# Nanobody edits against a bacterial THIF-type protein

The target was a bacterial THIF-type NAD/FAD binding fold domain-containing protein, or possibly one domain of it. Its site combined an arginine-rich helix, a neighbouring helix with exposed nonpolar side chains, and several loops. All structures and binding effects described here were computed, not measured.

Target sequence: MKSEQFIRTEKLIGSISQKKIQESTIAVFGLGGVGSFTVEALARAGIGTIIIIDNDTINESNINRQLFATHSTVGKLKIDIARMRILDINPNCIVKAYPVFYKPEETNITNTLNKDLAQCSYIIDAIDTVSSKLKLYETAQNLNIPIISCMGTGNKLDATKFCISDIYKTSVCPLARVIRRECKKRRIKHLKVLYSTETPRTSIIKNDQEESRKIAPASISFVPSVAGLLLAGEVIKEIISKD

Starting nanobody: EVQLVESGGGLVQAGGSLRLFCAASGFTFGALMGAWLRQAPGKRREWVADIFNDGDTAYADSVKDRFTISRDNAKNTVSLQMNSLKPEDTAIYFCARVSINEDEDGFSYPTEVYYWGQGTQVTVSS

Predicted structure:
């Protein structure tokens, strides 16, 4: 018996494609302004198993851009709110939640997570740290699991400038510049990314003696969220296009 | 006050060379990534080249092997040597800076914060 909540999607893509989505396992790393909207779209599309990885609590400063961040959720774990929301959207979804910072060298948690990742149809990277992104790319390569990675979404106003590309064909984006260099050093020959061709907007930086560790990009509600939706869309389109 | 001033633009015949300079005031390039962008008439601003705080460089495919970005931290400048110029290189050229952050493992990476100057016109005649 088909659920009514997926009838409209099935009408668009057909029963075979809907079944492929229902049988798919997708991991989403990071539940910030990008990842929170990614899991929203995956749940609403009917993805059968969603693995979510994030160790952060919800902060008041997240409210401007993160789906799970409201005044009533401040102080709660992002993973817990995400799990509750996914199951409220699709009670049949299997949610596997890892409230950890991704560290592949930690054997106890890493062994269980790696077993789940080995069963994934796709990995989505929405992590905000370069070192963790790079470790995840190596893990995905070693497991032979497709991955798509989100580049920077801050200091932008034009969400229509996002595009899907290989890392080595990217331009403009400062984060993509770093990732491209580090991938070359690590002999990662291909990496699918979502990045923006919008030149980052100028912000006011008052101190030339750069406290670089503490400068956060400015952000607005409708740019990281669109990136998150586009990640989910690309992955779903890839899944349904396979034979 | 943070300012970037571009200079060295002008009219040059196809196949010629120009050197652009970007002088910073109100800050130093020492810990920052420098960049050059350009905007041709009727087109969007595009990235041309950048240079990391450790001297590592990257170029757009359209200018690779013809343009060379460099920095002089003692003079607080970033430069762009442009050789074998083509009419397609005609544009206003903008200098930009990008702040560098570190993650918890000590990797230096650019933030998505840019400043840029007023630009300098480069016109390549055929």
């Amino acid at each position: 018996m088909k659920s009514e909540q997926f009838i409209r999607t099935e009408k668009l893509i057909g029963s075979i494609s809907q079944k492929k989505i229902q049988e798919s396992t997708i991991a989403v790393f990071g539940l910030g302004g990008v990842g929170s909207f990614t899991v929203e779209a995956l749940a609403r599309a009917g993805i059968g198993t969603i693995i979510i990885i994030d160790n952060d609590t919800i902060n008041e400063s997240n409210i401007n851009r993160q789906l799970f961040a409201t005044h009533s959720t401040v102080g709660k774990l992002k993973i817990d709110i995400a799990r509750m929301r996914i199951l409220d959207i699709n009670p049949n979804c299997i949610v596997k939640a890892y409230p950890v910072f991704y560290k592949p060298e930690e054997t106890n948690i890493t062994n269980t997570l790696n077993k789940d990742l080995a069963q994934c149809s796709y990995i989505i990277d929405a992590i905000d740290t370069v070192s963790s992104k790079l470790k995840l790319y190596e893990t995905a390569q070693n497991l032979n699991i497709p991955i798509i990675s989100c580049m920077g979404t801050g200091n932008k106003l034009d969400a229509t400038k996002f595009c899907i590309s290989d890392i080595y064909k990217t331009s403009v984006c400062p984060l993509a510049r770093v990732i491209r260099r580090e991938c070359k050093k690590r002999r990662i020959k291909h990496l699918k990314v979502l990045y923006s061709t919008e030149t980052p907007r100028t912000s006011i930086i008052k101190n030339d003696q750069e406290e670089s560790r503490k400068i956060a990009p400015a952000s607005i509600s409708f740019v990281p969220s669109v990136a998150g939706l586009l990640l989910a869309g690309e992955v779903i389109k890839e899944i349904i296009s396979k034979d | 006050e943070v300012q970037l001033v571009e200079s060295g633009g002008g009219l040059v015949q196809a196949g010629g060379s120009l050197r652009l300079f970007c002088a910073a005031s109100g800050f130093t390039f020492g810990a920052l990534m420098g960049a050059w962008l350009r905007q041709a008439p009727g087109k969007r601003r595009e990235w041309v080249a950048d240079i990391f705080n450790d001297g590592d460089t990257a170029y757009a495919d359209s200018v690779k092997d013809r343009f060379t970005i460099s920095r002089d931290n003692a003079k607080n400048t970033v430069s762009l040597q442009m050789n074998s110029l083509k009419p397609e290189d005609t544009a206003i050229y903008f200098c930009a800076r990008v702040s560098i952050n570190e993650d918890e493992d000590g990797f230096s990476y650019p933030t998505e914060v840019y400043y840029w100057g007023q630009g300098t016109q480069v016109t390549v005649s055929s």

Residues are numbered sequentially along each chain, not by an antibody scheme. Every edit was made in the binder, on the best design so far (the incumbent).

## The CDR2 edge and the CDR3 loop

Trial 1 made Ala58Glu in CDR2, where alanine had rested against target Arg177. The result was a predicted gain, and the edit was kept. Glu58 preserved that packing and formed salt bridges with target Arg177 and Arg180, so charge pairing probably supplied the benefit.

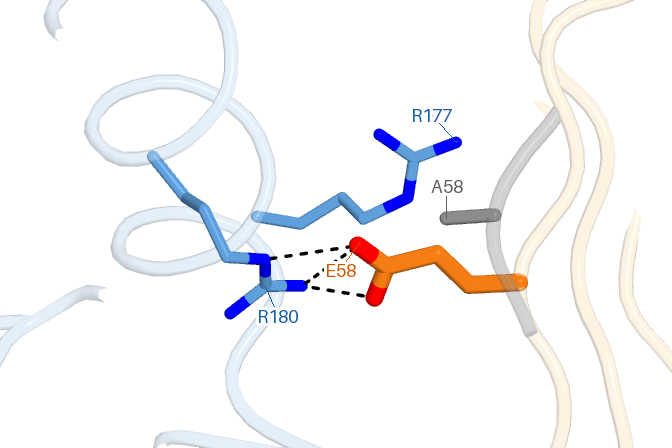
Ala58Glu beside target Arg177 and Arg180, with the old side chain gray, the new one orange and target residues blue. Throughout, dashed lines are the polar contacts of just the one model drawn; the text goes by what most predictions agree on, which may be fewer bonds.

Trial 2, Val113Tyr, replaced a CDR3 valine that lay against target Pro217. The variant was predicted to bind more weakly and was dropped. It could not be placed reliably on the target, so contacts offered no explanation.

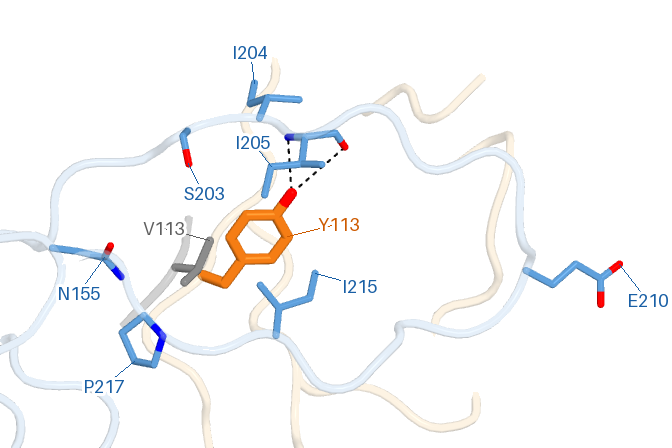
Val113Tyr with target residues including Asn155, Ser203 and Pro217.

In trial 3, Asp105Phe removed a CDR3 aspartate that hydrogen-bonded to target Ser131 and paired with Lys135. The modelled interaction got stronger, making this the incumbent. The ring settled against target Phe101, Lys103, Pro104, Thr129 and Ser131, while binder Asp103 and Glu104 gained polar contacts. Covering that surface apparently outweighed the lost salt bridge.

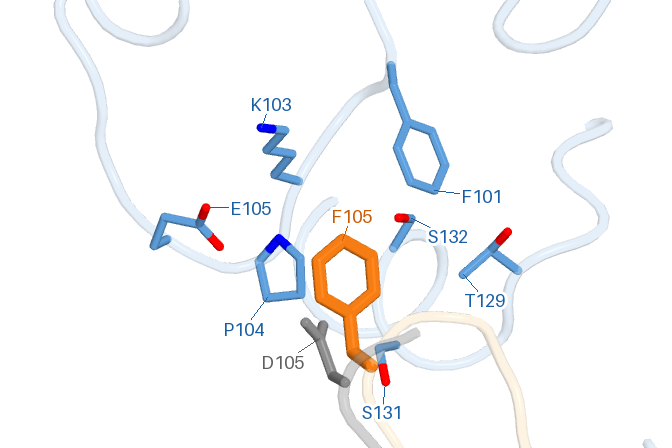
Asp105Phe with target residues including Phe101, Lys103, Pro104 and Thr129.

Trial 4 tried Val113His, with the valine now only grazing target Asn155 and Ser203. Predicted binding was essentially unchanged, and valine stayed. Histidine leaned on target Ser203, while binder Glu104 lost its salt bridge to target Lys214; the effects may have cancelled.

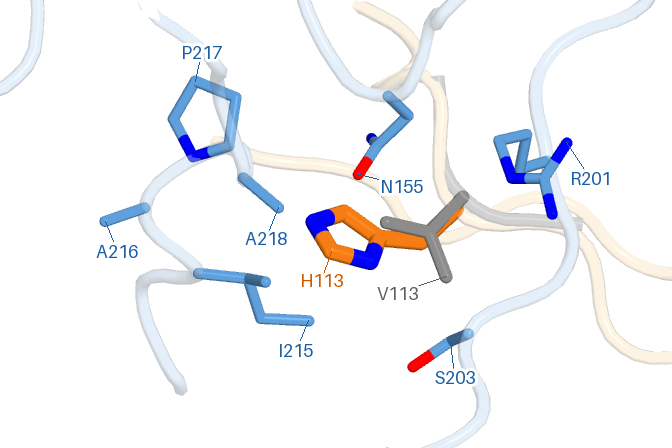
Val113His with target residues including Asn155, Ser203 and Ile215.

Trial 5, Asn101Arg, changed a CDR3 residue that touched target Lys214 and hydrogen-bonded to the backbone of Ile215. This was predicted to impair binding and was set aside. Arginine merely brushed target Arg213 and Pro217. A long cation probably suited this basic loop less than a short amide able to engage its backbone.

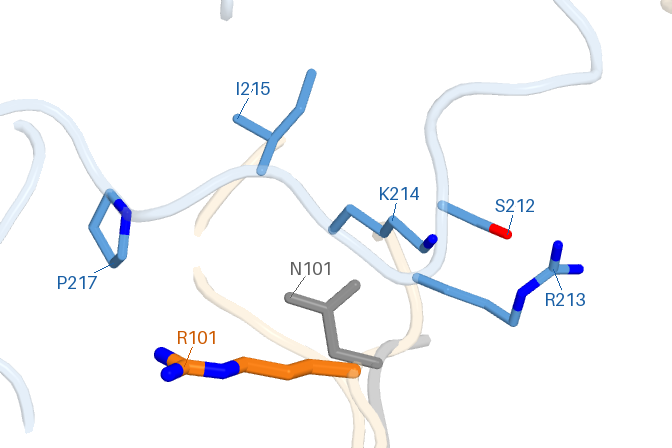
Asn101Arg beside target Ser212, Arg213, Lys214, Ile215 and Pro217.

## Around target Pro174 and the basic helix

Trial 6 made Asp50Ala in CDR2, where aspartate had formed a salt bridge with target Arg177. A predicted loss followed, so Asp50 remained. Alanine had no lasting contact with the target, suggesting that the charge pair mattered.

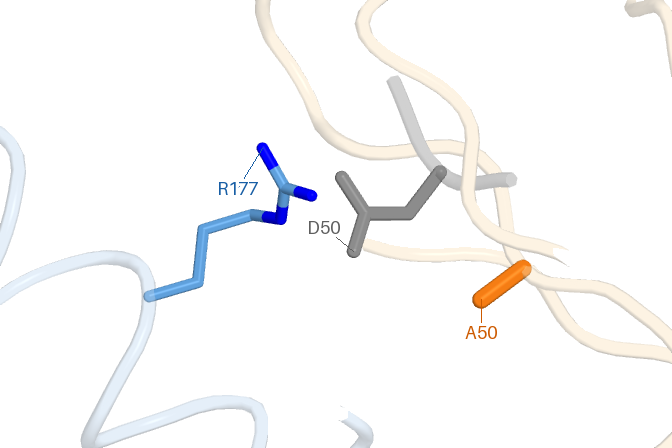
Asp50Ala beside target Arg177.

In trial 7, Tyr114Lys replaced a CDR3 tyrosine whose ring met target Pro174 and Pro200 and whose backbone hydrogen-bonded to target Thr202. The modelled interaction got weaker, and the incumbent stood. The binder shifted, with lysine hydrogen-bonding to the backbone of target Asn207. That bond probably could not replace a ring lying against prolines.

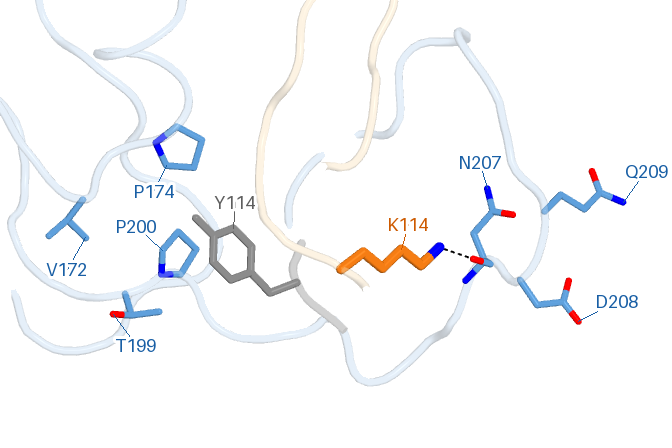
Tyr114Lys with target residues including Pro174, Pro200 and Asn207.

Trial 8 was Glu112Tyr in CDR3. The glutamate had touched target Gly152 and Pro200, hydrogen-bonded with Gly154 and Asn155, and paired with Lys156. The variant was predicted to bind more tightly and became the incumbent. In an altered pose, tyrosine lay against target Pro174, Arg177 and Val178, binder Tyr109 reached target Val178, and binder Glu58 lost its bridge to target Arg180. Covering the helix's nonpolar surface probably helped, although the wider rearrangement may also have contributed.

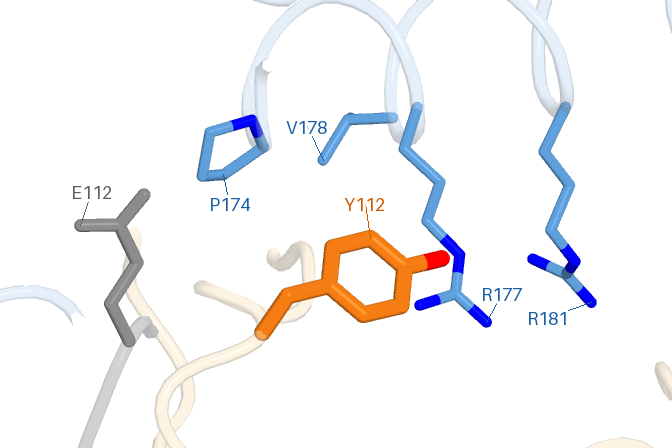
Glu112Tyr with target Pro174, Arg177, Val178 and Arg181, the old binder overlaid on the new pose.

Trial 9, Phe52Leu, exchanged the CDR2 ring resting on target Arg181. The predicted loss was large, and Phe52 was retained. Leucine touched target Arg177 and Arg181, but the binder moved and its Tyr112 left target Pro174 and Arg177. New salt bridges did not compensate. A flat ring against arginine may have helped set the whole pose.

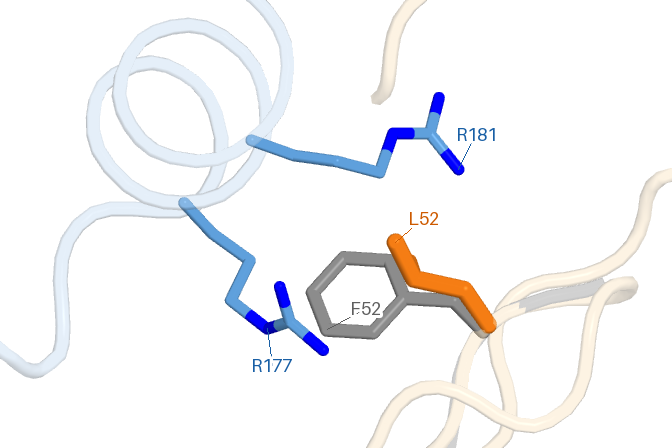
Phe52Leu with target Arg177 and Arg181, the old binder overlaid on the new pose.

## The surface around target Val130

Trial 10 made Phe107Met in CDR3, where the ring had contacted target Val130, Ser131, Leu134 and Glu182. The modelled interaction became much weaker, and the edit was discarded. Methionine kept only target Val130 and Glu182, and the pose changed. A slender, flexible chain probably filled the space between the helices less well.

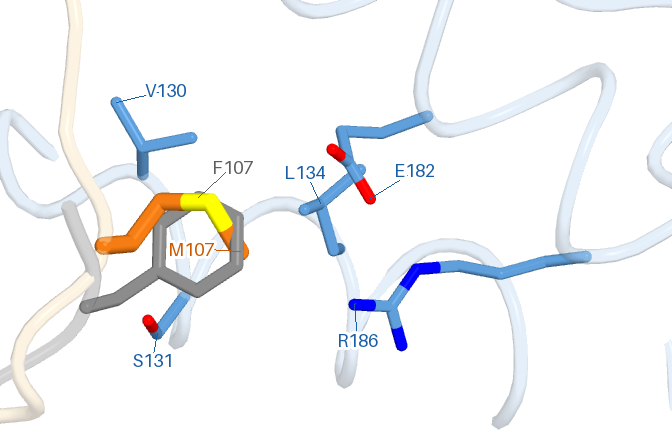
Phe107Met with target Val130, Ser131, Leu134, Glu182 and Arg186.

In trial 11, Tyr109Val shortened a CDR3 side chain spanning target Val130 and Val178. It was predicted to impair binding severely and was not kept. No dependable pose emerged, leaving the structural cause uncertain.

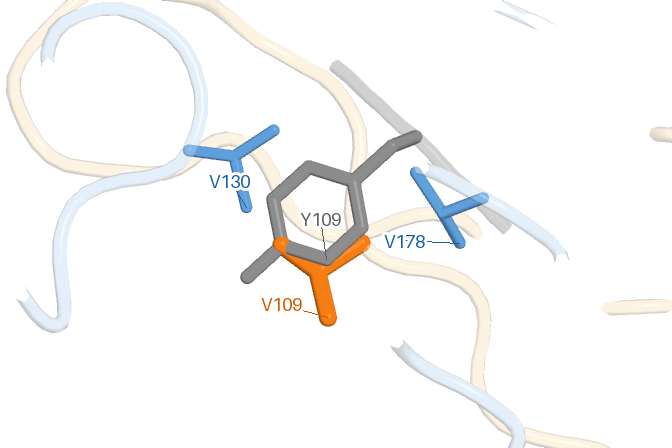
Tyr109Val with target Val130 and Val178, the variant overlaid on the earlier design's pose.

Trial 12, Tyr109Ile, replaced the same tyrosine against target Val130 and Val178. This variant was also predicted to bind far more weakly, so tyrosine stayed. The binder shifted, and isoleucine only skimmed target Asp128 and Val130. Both results suggested that hydrophobicity was insufficient without the reach to span the two helices.

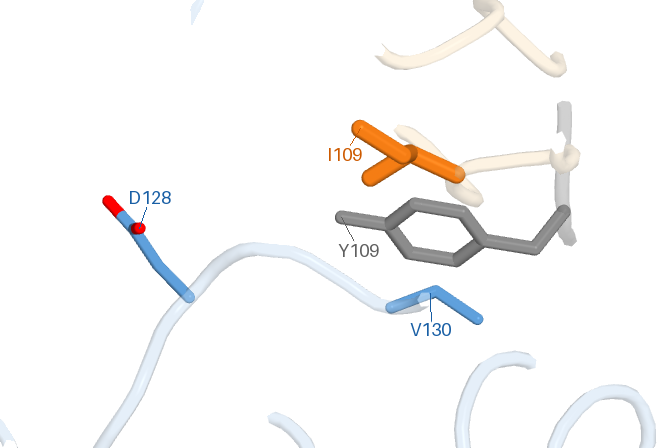
Tyr109Ile with target Asp128 and Val130, the old binder overlaid on the new pose.

## The partners of target Arg177

Trial 13 made Glu58Thr, removing a carboxylate paired with target Arg177. The outcome was a predicted loss, and Glu58 remained. Threonine scarcely reached that arginine. With both alanine and threonine trailing glutamate, a long, negatively charged side chain seemed useful here.

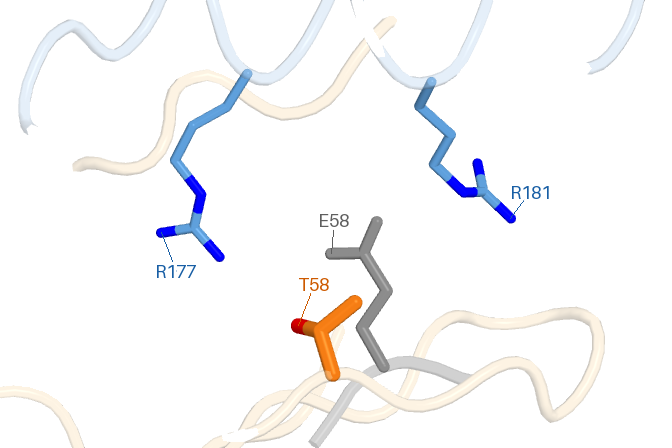
Glu58Thr beside target Arg177 and Arg181.

Trial 14, Tyr112Leu, replaced the ring covering target Pro174, Arg177 and Val178. Predicted binding fell sharply, and the edit was rejected. Leucine retained target Pro174 and Arg177 but missed Val178, while binder Glu58 regained its bridge to target Arg180. Tyrosine's broad face probably offered coverage that neither leucine nor glutamate could.

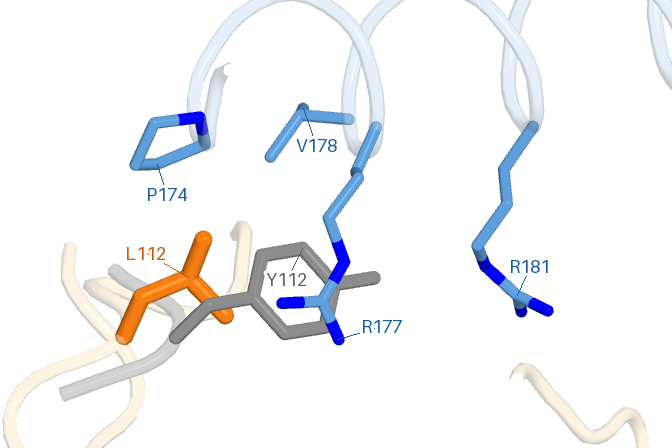
Tyr112Leu with target Pro174, Arg177, Val178 and Arg181.

## The whole interface

The best design carried Ala58Glu + Asp105Phe + Glu112Tyr. It was predicted to bind far more tightly than the start, with moderate confidence in its modelled interface.

Final nanobody: EVQLVESGGGLVQAGGSLRLFCAASGFTFGALMGAWLRQAPGKRREWVADIFNDGDTEYADSVKDRFTISRDNAKNTVSLQMNSLKPEDTAIYFCARVSINEDEFGFSYPTYVYYWGQGTQVTVSS

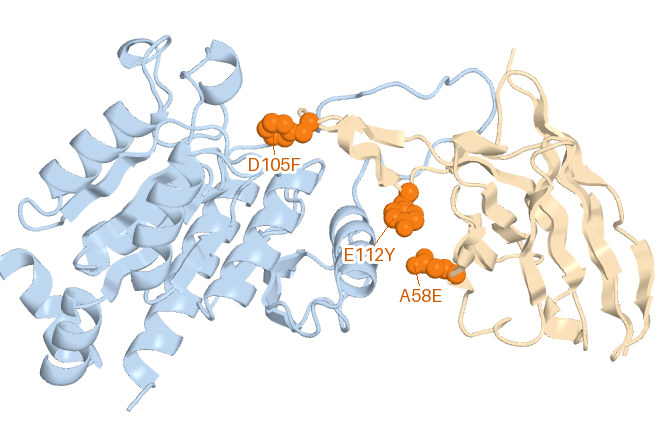
The final complex, with the target pale blue, the binder pale orange and side chains that differ from the start as orange spheres.

The predictions favored acidic CDR2 residues facing the basic helix. Binder Asp50 and Glu58 paired with target Arg177, while binder Asp54 and Asp56, which were never edited, paired with target Arg181.

They also favored aromatic rings at the binder's main packing positions: Phe52 against target Arg181, Phe105 against target Phe101 and Pro104, Phe107 and Tyr109 between the helices, and Tyr112 over target Pro174 and Val178. Binder Asn101 and Tyr114 were best retained, and neither ring tried in place of binder Val113 helped. For predicted binding, the changes to avoid were neutralizing the partners of target Arg177, putting positive charges at binder positions 101 or 114, and above all trading the rings at binder positions 52, 107, 109 and 112 for aliphatic side chains.